Side-chain preferences of a minibinder against a bacterial four-helix bundle

The target is a bacterial four-helix bundle protein, possibly one domain of a larger chain. Its site is a mostly helical surface, fairly hydrophobic at one end and rich in charged residues at the other.

Target sequence: MTTNELKLRTKNFSILIINLVEKLPNSIAGKTIANQIIRSGTSVGANYRAVCRARSDREFISKMNIVLEEADETMFWLELIIDRKWFDINEVSNLLDEGNQLTAIFVSSLKTVNTRISNSKI

The binder has 69 residues and meets this surface with two helices and their connecting loop.

Starting sequence: MKELYETLKILRDALSKAVKERDEAKANLLDNDESDDASATYFSKNAITFGTMKKVVALGLEIEEKEAQ

Computed backbone of the complex, before any changes:
């Protein structure tokens, strides 16, 4: 998957998160989750763009770890939304699956860079 | 019930402070400082923020359950 393809995919993930937030209940828990997931979910794509501008492997690793934290937080909120049964499970499960797939791609990229660094040490 | 709403106010104030501190640490890490110390600071602030968020949600659910009774 190219950098440009992943930028678009993470942007689309942000759009799906925004659409979900518009449907969350207007309760204390719903408002709290809405405020947090919109931040964390859109930050995945925004921070991935910063990863793409990394000028060193150290900068890449540092910024990609931020992207992973945002993705992990987003998936936690999606799981909680599913557990609350506020939506039909299929509506949110596809978004959770996309978050898992994005996370796997980010982890694979980190492993590649970490392996490169380990192999270059003398 | 009054005690639960008082606790909610305390937690919301703590969350606001934690979010501000985390966002400052994130901005420093992204823009200026890529050190292990700056990274550790960000992840520590993020853990506090996330923990506080969980407490606000849990308390909100407790309040909603009690008000439905």
């Amino acid at each position: 998957m190219t950098t440009n393809e992943l930028k678009l995919r993470t942007k689309n993930f942000s759009i799906l998160i925004i659409n979900l937030v518009e449907k969350l209940p207007n309760s204390i828990a719903g408002k709290t989750i809405a405020n947090q997931i919109i931040r964390s979910g859109t930050s995945v794509g925004a921070n991935y763009r910063a990863v793409c501008r990394a000028r060193s492997d150290r900068e890449f690793i540092s910024k990609m770890n931020i992207v992973l934290e945002e993705a992990d937080e987003t998936m936690f909120w999606l799981e909680l939304i599913i557990d609350r049964k506020w939506f039909d499970i299929n509506e949110v499960s596809n978004l959770l699956d996309e978050g898992n797939q994005l996370t796997a791609i980010f982890v694979s990229s980190l492993k590649t860079v970490n392996t490169r660094i380990s192999n270059s040490k003398i | 019930m009054k005690e639960l709403y008082e606790t909610l106010k305390i937690l919301r104030d703590a969350l606001s402070k934690a979010v501000k501190e985390r966002d400052e640490a994130k901005a420093n890490l992204l823009d200026n400082d890529e050190s292990d110390d700056a990274s550790a600071t960000y992840f520590s602030k993020n853990a506090i923020t996330f923990g506080t968020m969980k407490k606000v949600v849990a308390l909100g659910l407790e309040i909603e359950e009690k008000e439905a009774q």

All structures here are predicted, and binding outcomes come from scoring their interfaces, not from measurement. Each variant is compared with the parent sequence, the best design up to that point.

M53->A, in the binder's second helix, outperforms the starting sequence in silico by a wide margin. Alanine rests against target Q36 and W77 just as methionine does, while binder D33, away in the loop, gains a salt bridge to target K63. The smaller side chain may let the helix seat more comfortably, although the contacts alone do not explain so large a gain. A53 is carried forward.

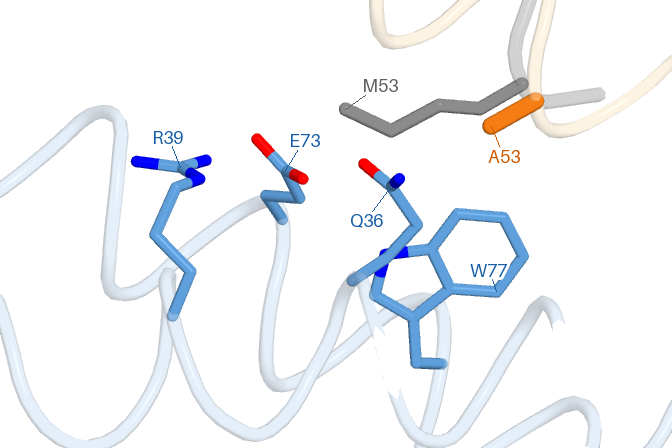
M53->A near target Q36 and W77, with the old side chain gray, the new one orange and target residues blue. Throughout, dashed lines are the polar contacts of just the one model drawn; a bond that most other predictions lack is treated as absent in the text.

D33->K, in the loop, scores about level with the parent sequence. The aspartate sits near the like charge of target E59, but pairs with target K63 and makes a backbone hydrogen bond to target S62. Lysine gives all this up and approaches target R55, apparently exchanging one repulsion for another.

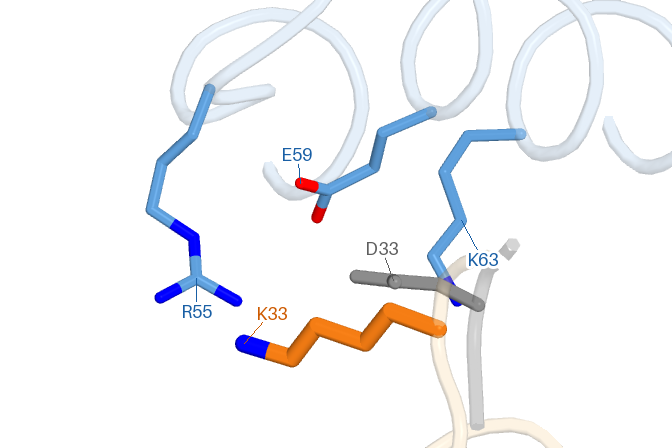
D33->K with target R55, E59 and K63.

With L61->F, late in the second helix, predicted affinity is essentially unchanged. The ring keeps leucine's contacts with target A29 and R84 and also reaches W86. There seems to be room for extra bulk but little reward, and leucine stays.

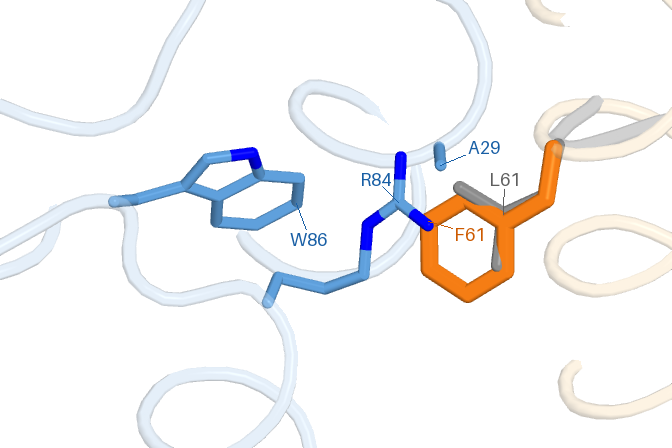
L61->F beside target A29, R84 and W86.

D33->E makes no appreciable difference in silico. The longer acid still pairs with target K63 and still lies near target E59, so the loop keeps much the same mix of attraction and repulsion.

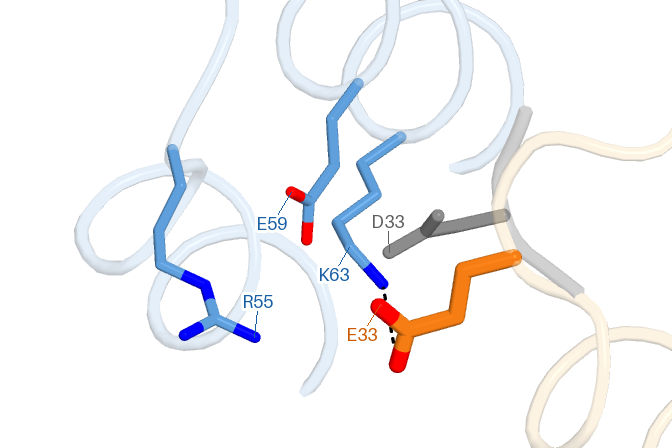
D33->E with target R55, E59 and K63.

N46->I, in the second helix, scores below the parent sequence. Asparagine hydrogen-bonds to target E69, whereas isoleucine only grazes the target's E69, E70 and E73. This acidic patch probably prefers a hydrogen-bond donor to a hydrocarbon.

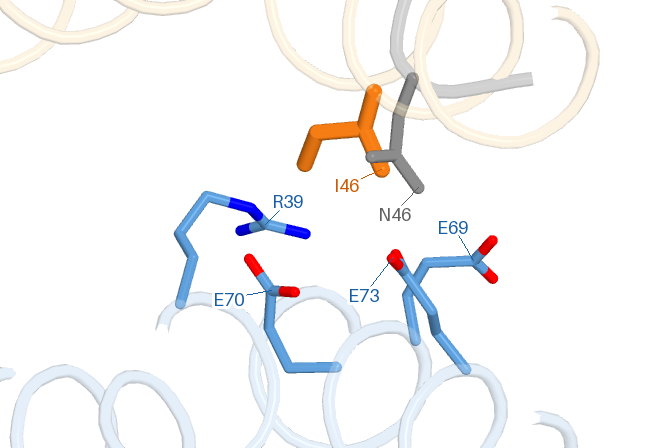
N46->I among target R39, E69, E70 and E73.

F43->H, a turn earlier, leaves predicted affinity about where it was. Histidine keeps the contacts with target N65, I66 and E69 and adds a hydrogen bond to E69. The binder's loop meanwhile loses polar contacts with target K63 and S56, which may offset the addition.

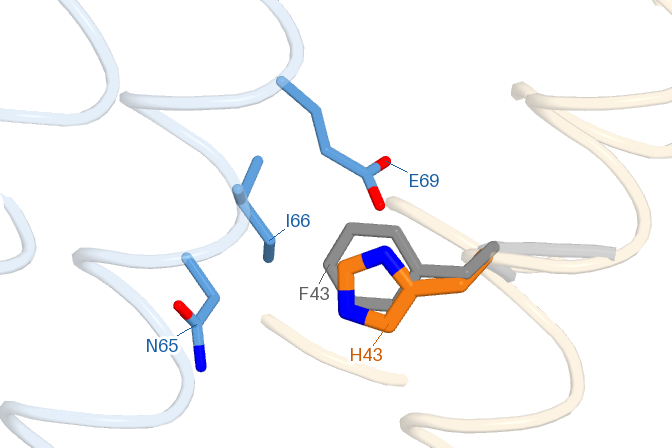
F43->H against target N65, I66 and E69.

V57->I, in the second helix, underperforms badly in silico. Both side chains lie against target T32, I33 and W77, but binder Y42 and F43 lose contact with target I66. An extra carbon in a snug spot may shift the helix enough to loosen packing farther along.

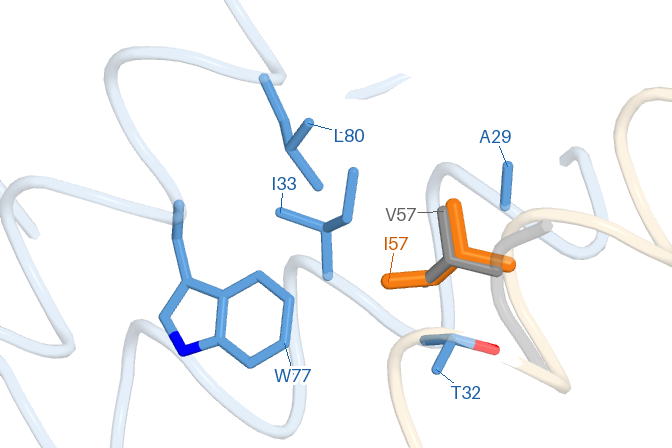
V57->I with target T32, I33 and W77.

D33->A scores above the parent sequence. Alanine retains the loop's contacts with target E59 and K63 and the backbone hydrogen bond to S62, while shedding the charge. Elsewhere, binder L30 settles against target K63 and I66, and binder D23 pairs with target R39. Relieving repulsion while keeping the loop in place seems worth more than the lost salt bridge to K63. The parent sequence now carries A33 and A53.

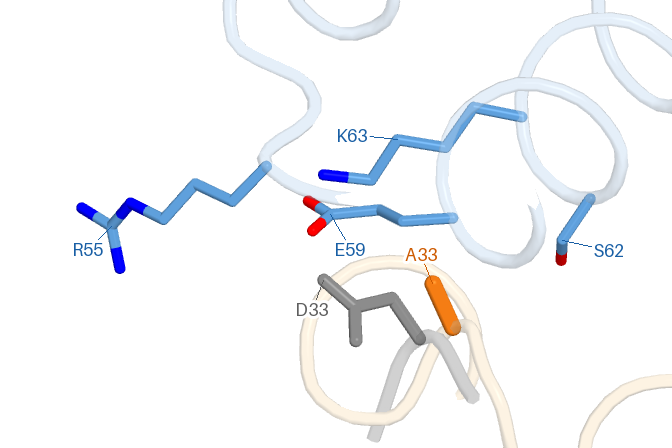
D33->A with target E59, S62 and K63.

For L61->D, predicted affinity is lower. Aspartate forms a salt bridge with target R84 but gives up leucine's packing against that residue and target A29, and binder V57 loses target W77. Since phenylalanine is tolerated, nonpolar surface probably matters more here than charge pairing.

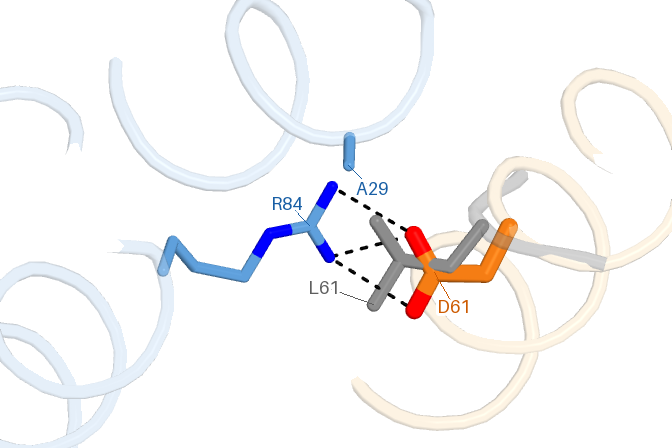
L61->D beside target A29 and R84.

Y42->K, early in the second helix, scores far below the parent sequence. Tyrosine covers target I66, while lysine turns to a salt bridge with target E69. The ion pair is presumably poor compensation for losing a ring over a hydrophobic side chain.

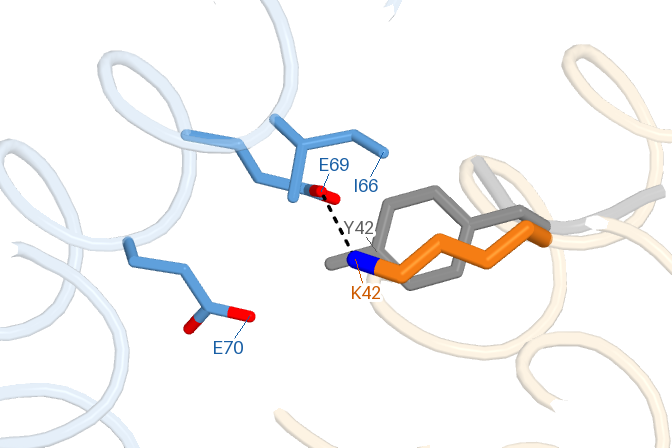
Y42->K with target I66, E69 and E70.

V57->A underperforms the parent sequence in silico. Valine's close fit against target T32, I33 and W77 dwindles to glancing contact with A29, T32 and W77, suggesting that alanine leaves the space underfilled.

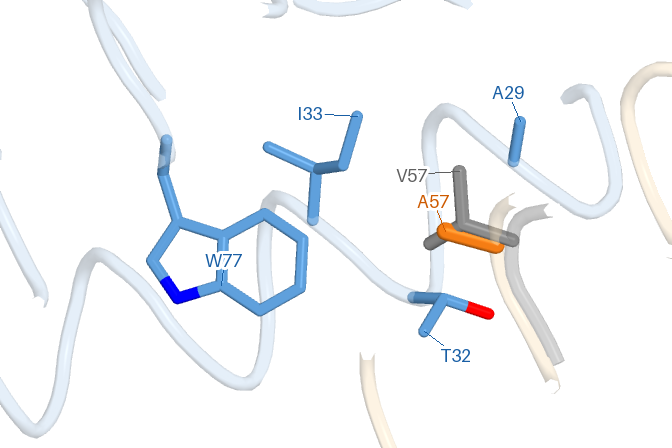
V57->A among target A29, T32, I33 and W77.

K26->Y, in the first helix, scores much like the parent sequence. Lysine hydrogen-bonds to target S43 and pairs with target E70; tyrosine instead leans on target N47 and hydrogen-bonds to it. The trade looks even, and lysine stays.

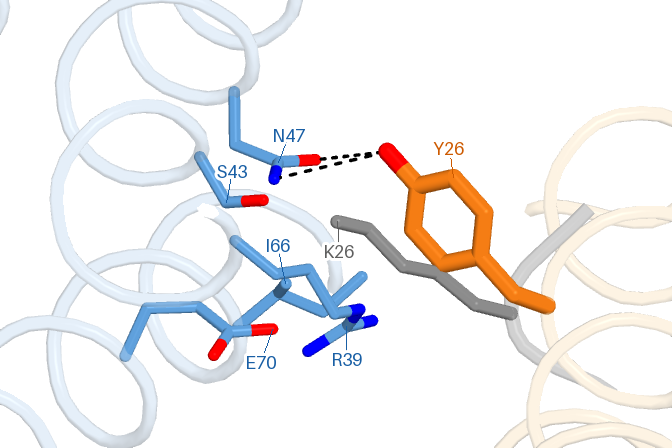
K26->Y with target S43, N47 and E70.

Predicted affinity hardly moves with E34->L, in the loop. Leucine stays against target R58 and E59 but loses glutamate's hydrogen bonds to S56 and R58, and binder D36 no longer pairs with R58. These polar contacts may contribute little on balance.

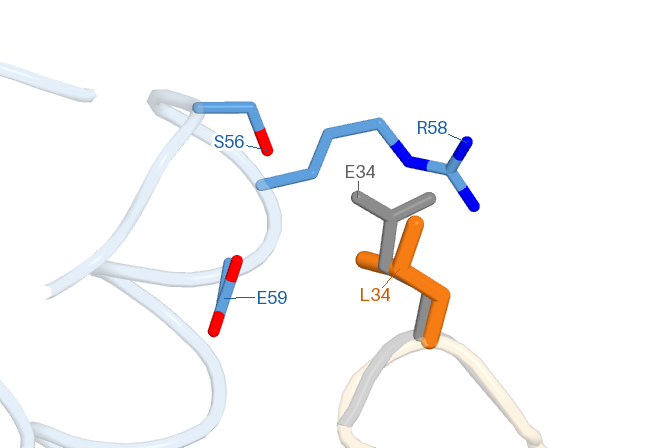
E34->L near target S56, R58 and E59.

Y42->W ties with the parent sequence in silico, and tyrosine is retained. The indole still covers target I66 and extends to target E69. Set beside the lysine result, this suggests that a broad aromatic face matters more than the particular ring.

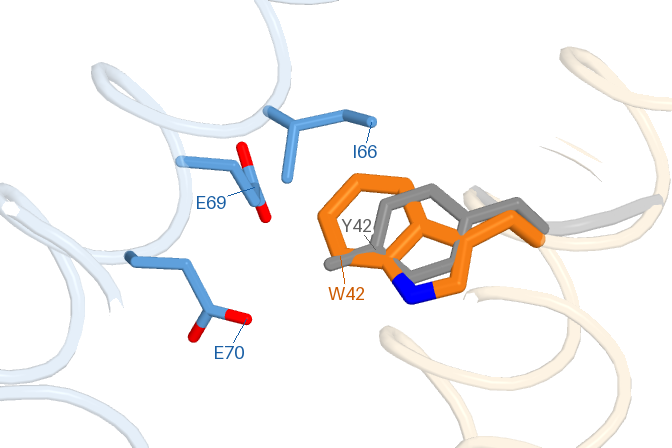
Y42->W with target I66, E69 and E70.

With G60->V, in the second helix, predicted affinity is far lower. Glycine just brushes target I28, and the variant cannot be placed reliably on the target, so its contacts are unknown. Possibly the helices pass too closely here to admit a branched side chain.

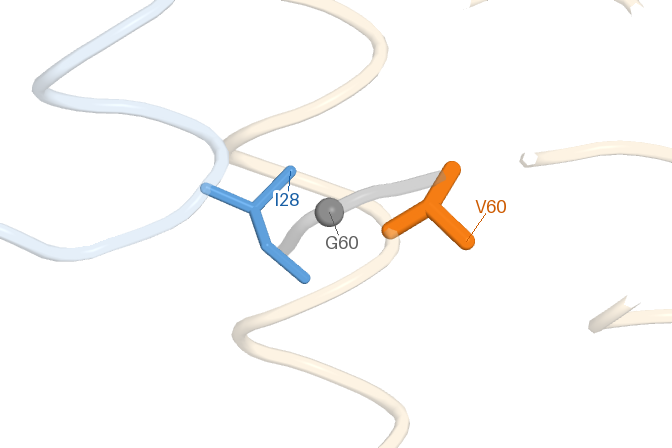
G60->V near target I28, with the variant laid onto the pose of the parent sequence.

V57->S scores far below the parent sequence. Serine only skims target A29, T32, I33 and L80, and valine's contact with target W77 is gone. It fares worse than alanine, plausibly because it both underfills the space and brings a hydroxyl into nonpolar surroundings.

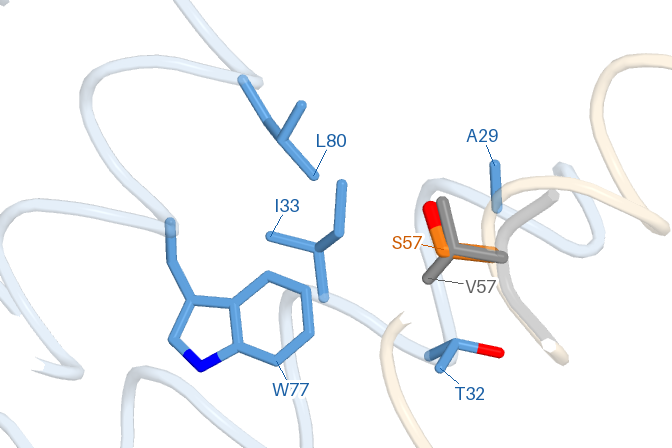
V57->S among target A29, T32, I33, W77 and L80.

V56->K, one residue earlier, underperforms severely in silico. Valine sits against target T32, while the lysine variant yields no trustworthy binding arrangement. A long, charged side chain may not fit there, but there are no contacts to confirm it.

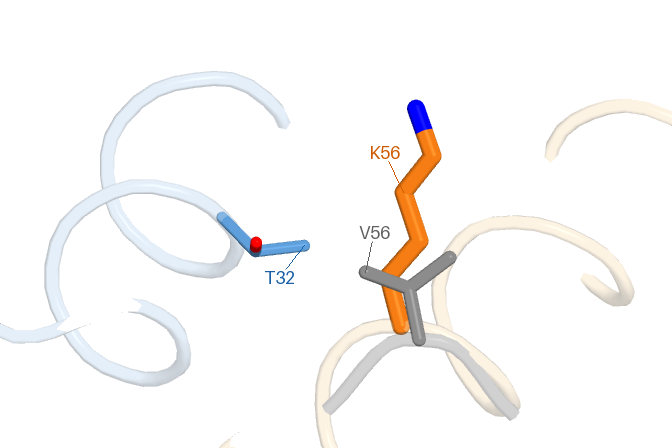
V56->K beside target T32.

R22->D, in the first helix, gives higher predicted affinity. Arginine lies near the like charge of target R39, and aspartate forms a salt bridge with it instead, alongside binder D23. Binder K26 also gains contact with target I66, though it comes near R39 as well. Turning repulsion into attraction is the likely reason for the gain, and the mutation is kept.

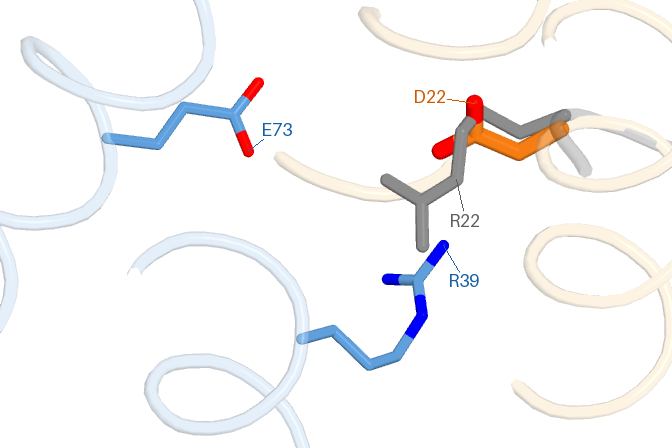
R22->D with target R39 and E73.

The best design overall is R22->D/D33->A/M53->A, which scores far above the starting sequence and has a confidently predicted interface.

Final sequence: MKELYETLKILRDALSKAVKEDDEAKANLLDNAESDDASATYFSKNAITFGTAKKVVALGLEIEEKEAQ

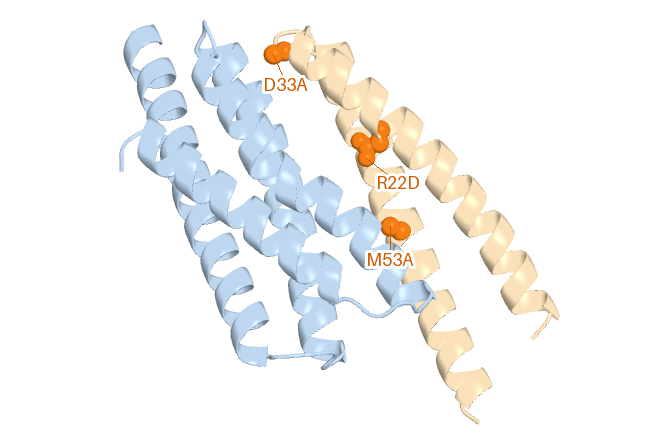
The final complex, with the target pale blue, the binder pale orange and side chains that differ from the start as orange spheres.

The predictions favor a second helix that fits closely against the target surface around I28, T32, I33 and W77. On the binder, that means alanine rather than methionine at 53, valine at 56 and 57, glycine at 60, and leucine or phenylalanine at 61. Position 57 is exacting, since larger, smaller and polar replacements all score lower. Binder F50 also lies against target F76 and W77, though no variant tests it.

Toward the charged end, the predictions favor an aromatic residue at binder 42 over target I66, a hydrogen-bonding side chain at binder 46 facing the target's glutamates, an acid at binder 22 opposite target R39, and a small neutral residue at binder 33 beside target E59. Binder positions 26, 34 and 43 tolerate the replacements tried. The changes to avoid are added bulk at binder 57 or 60, lysine at 56, and trading nonpolar packing for a salt bridge at 42 or 61.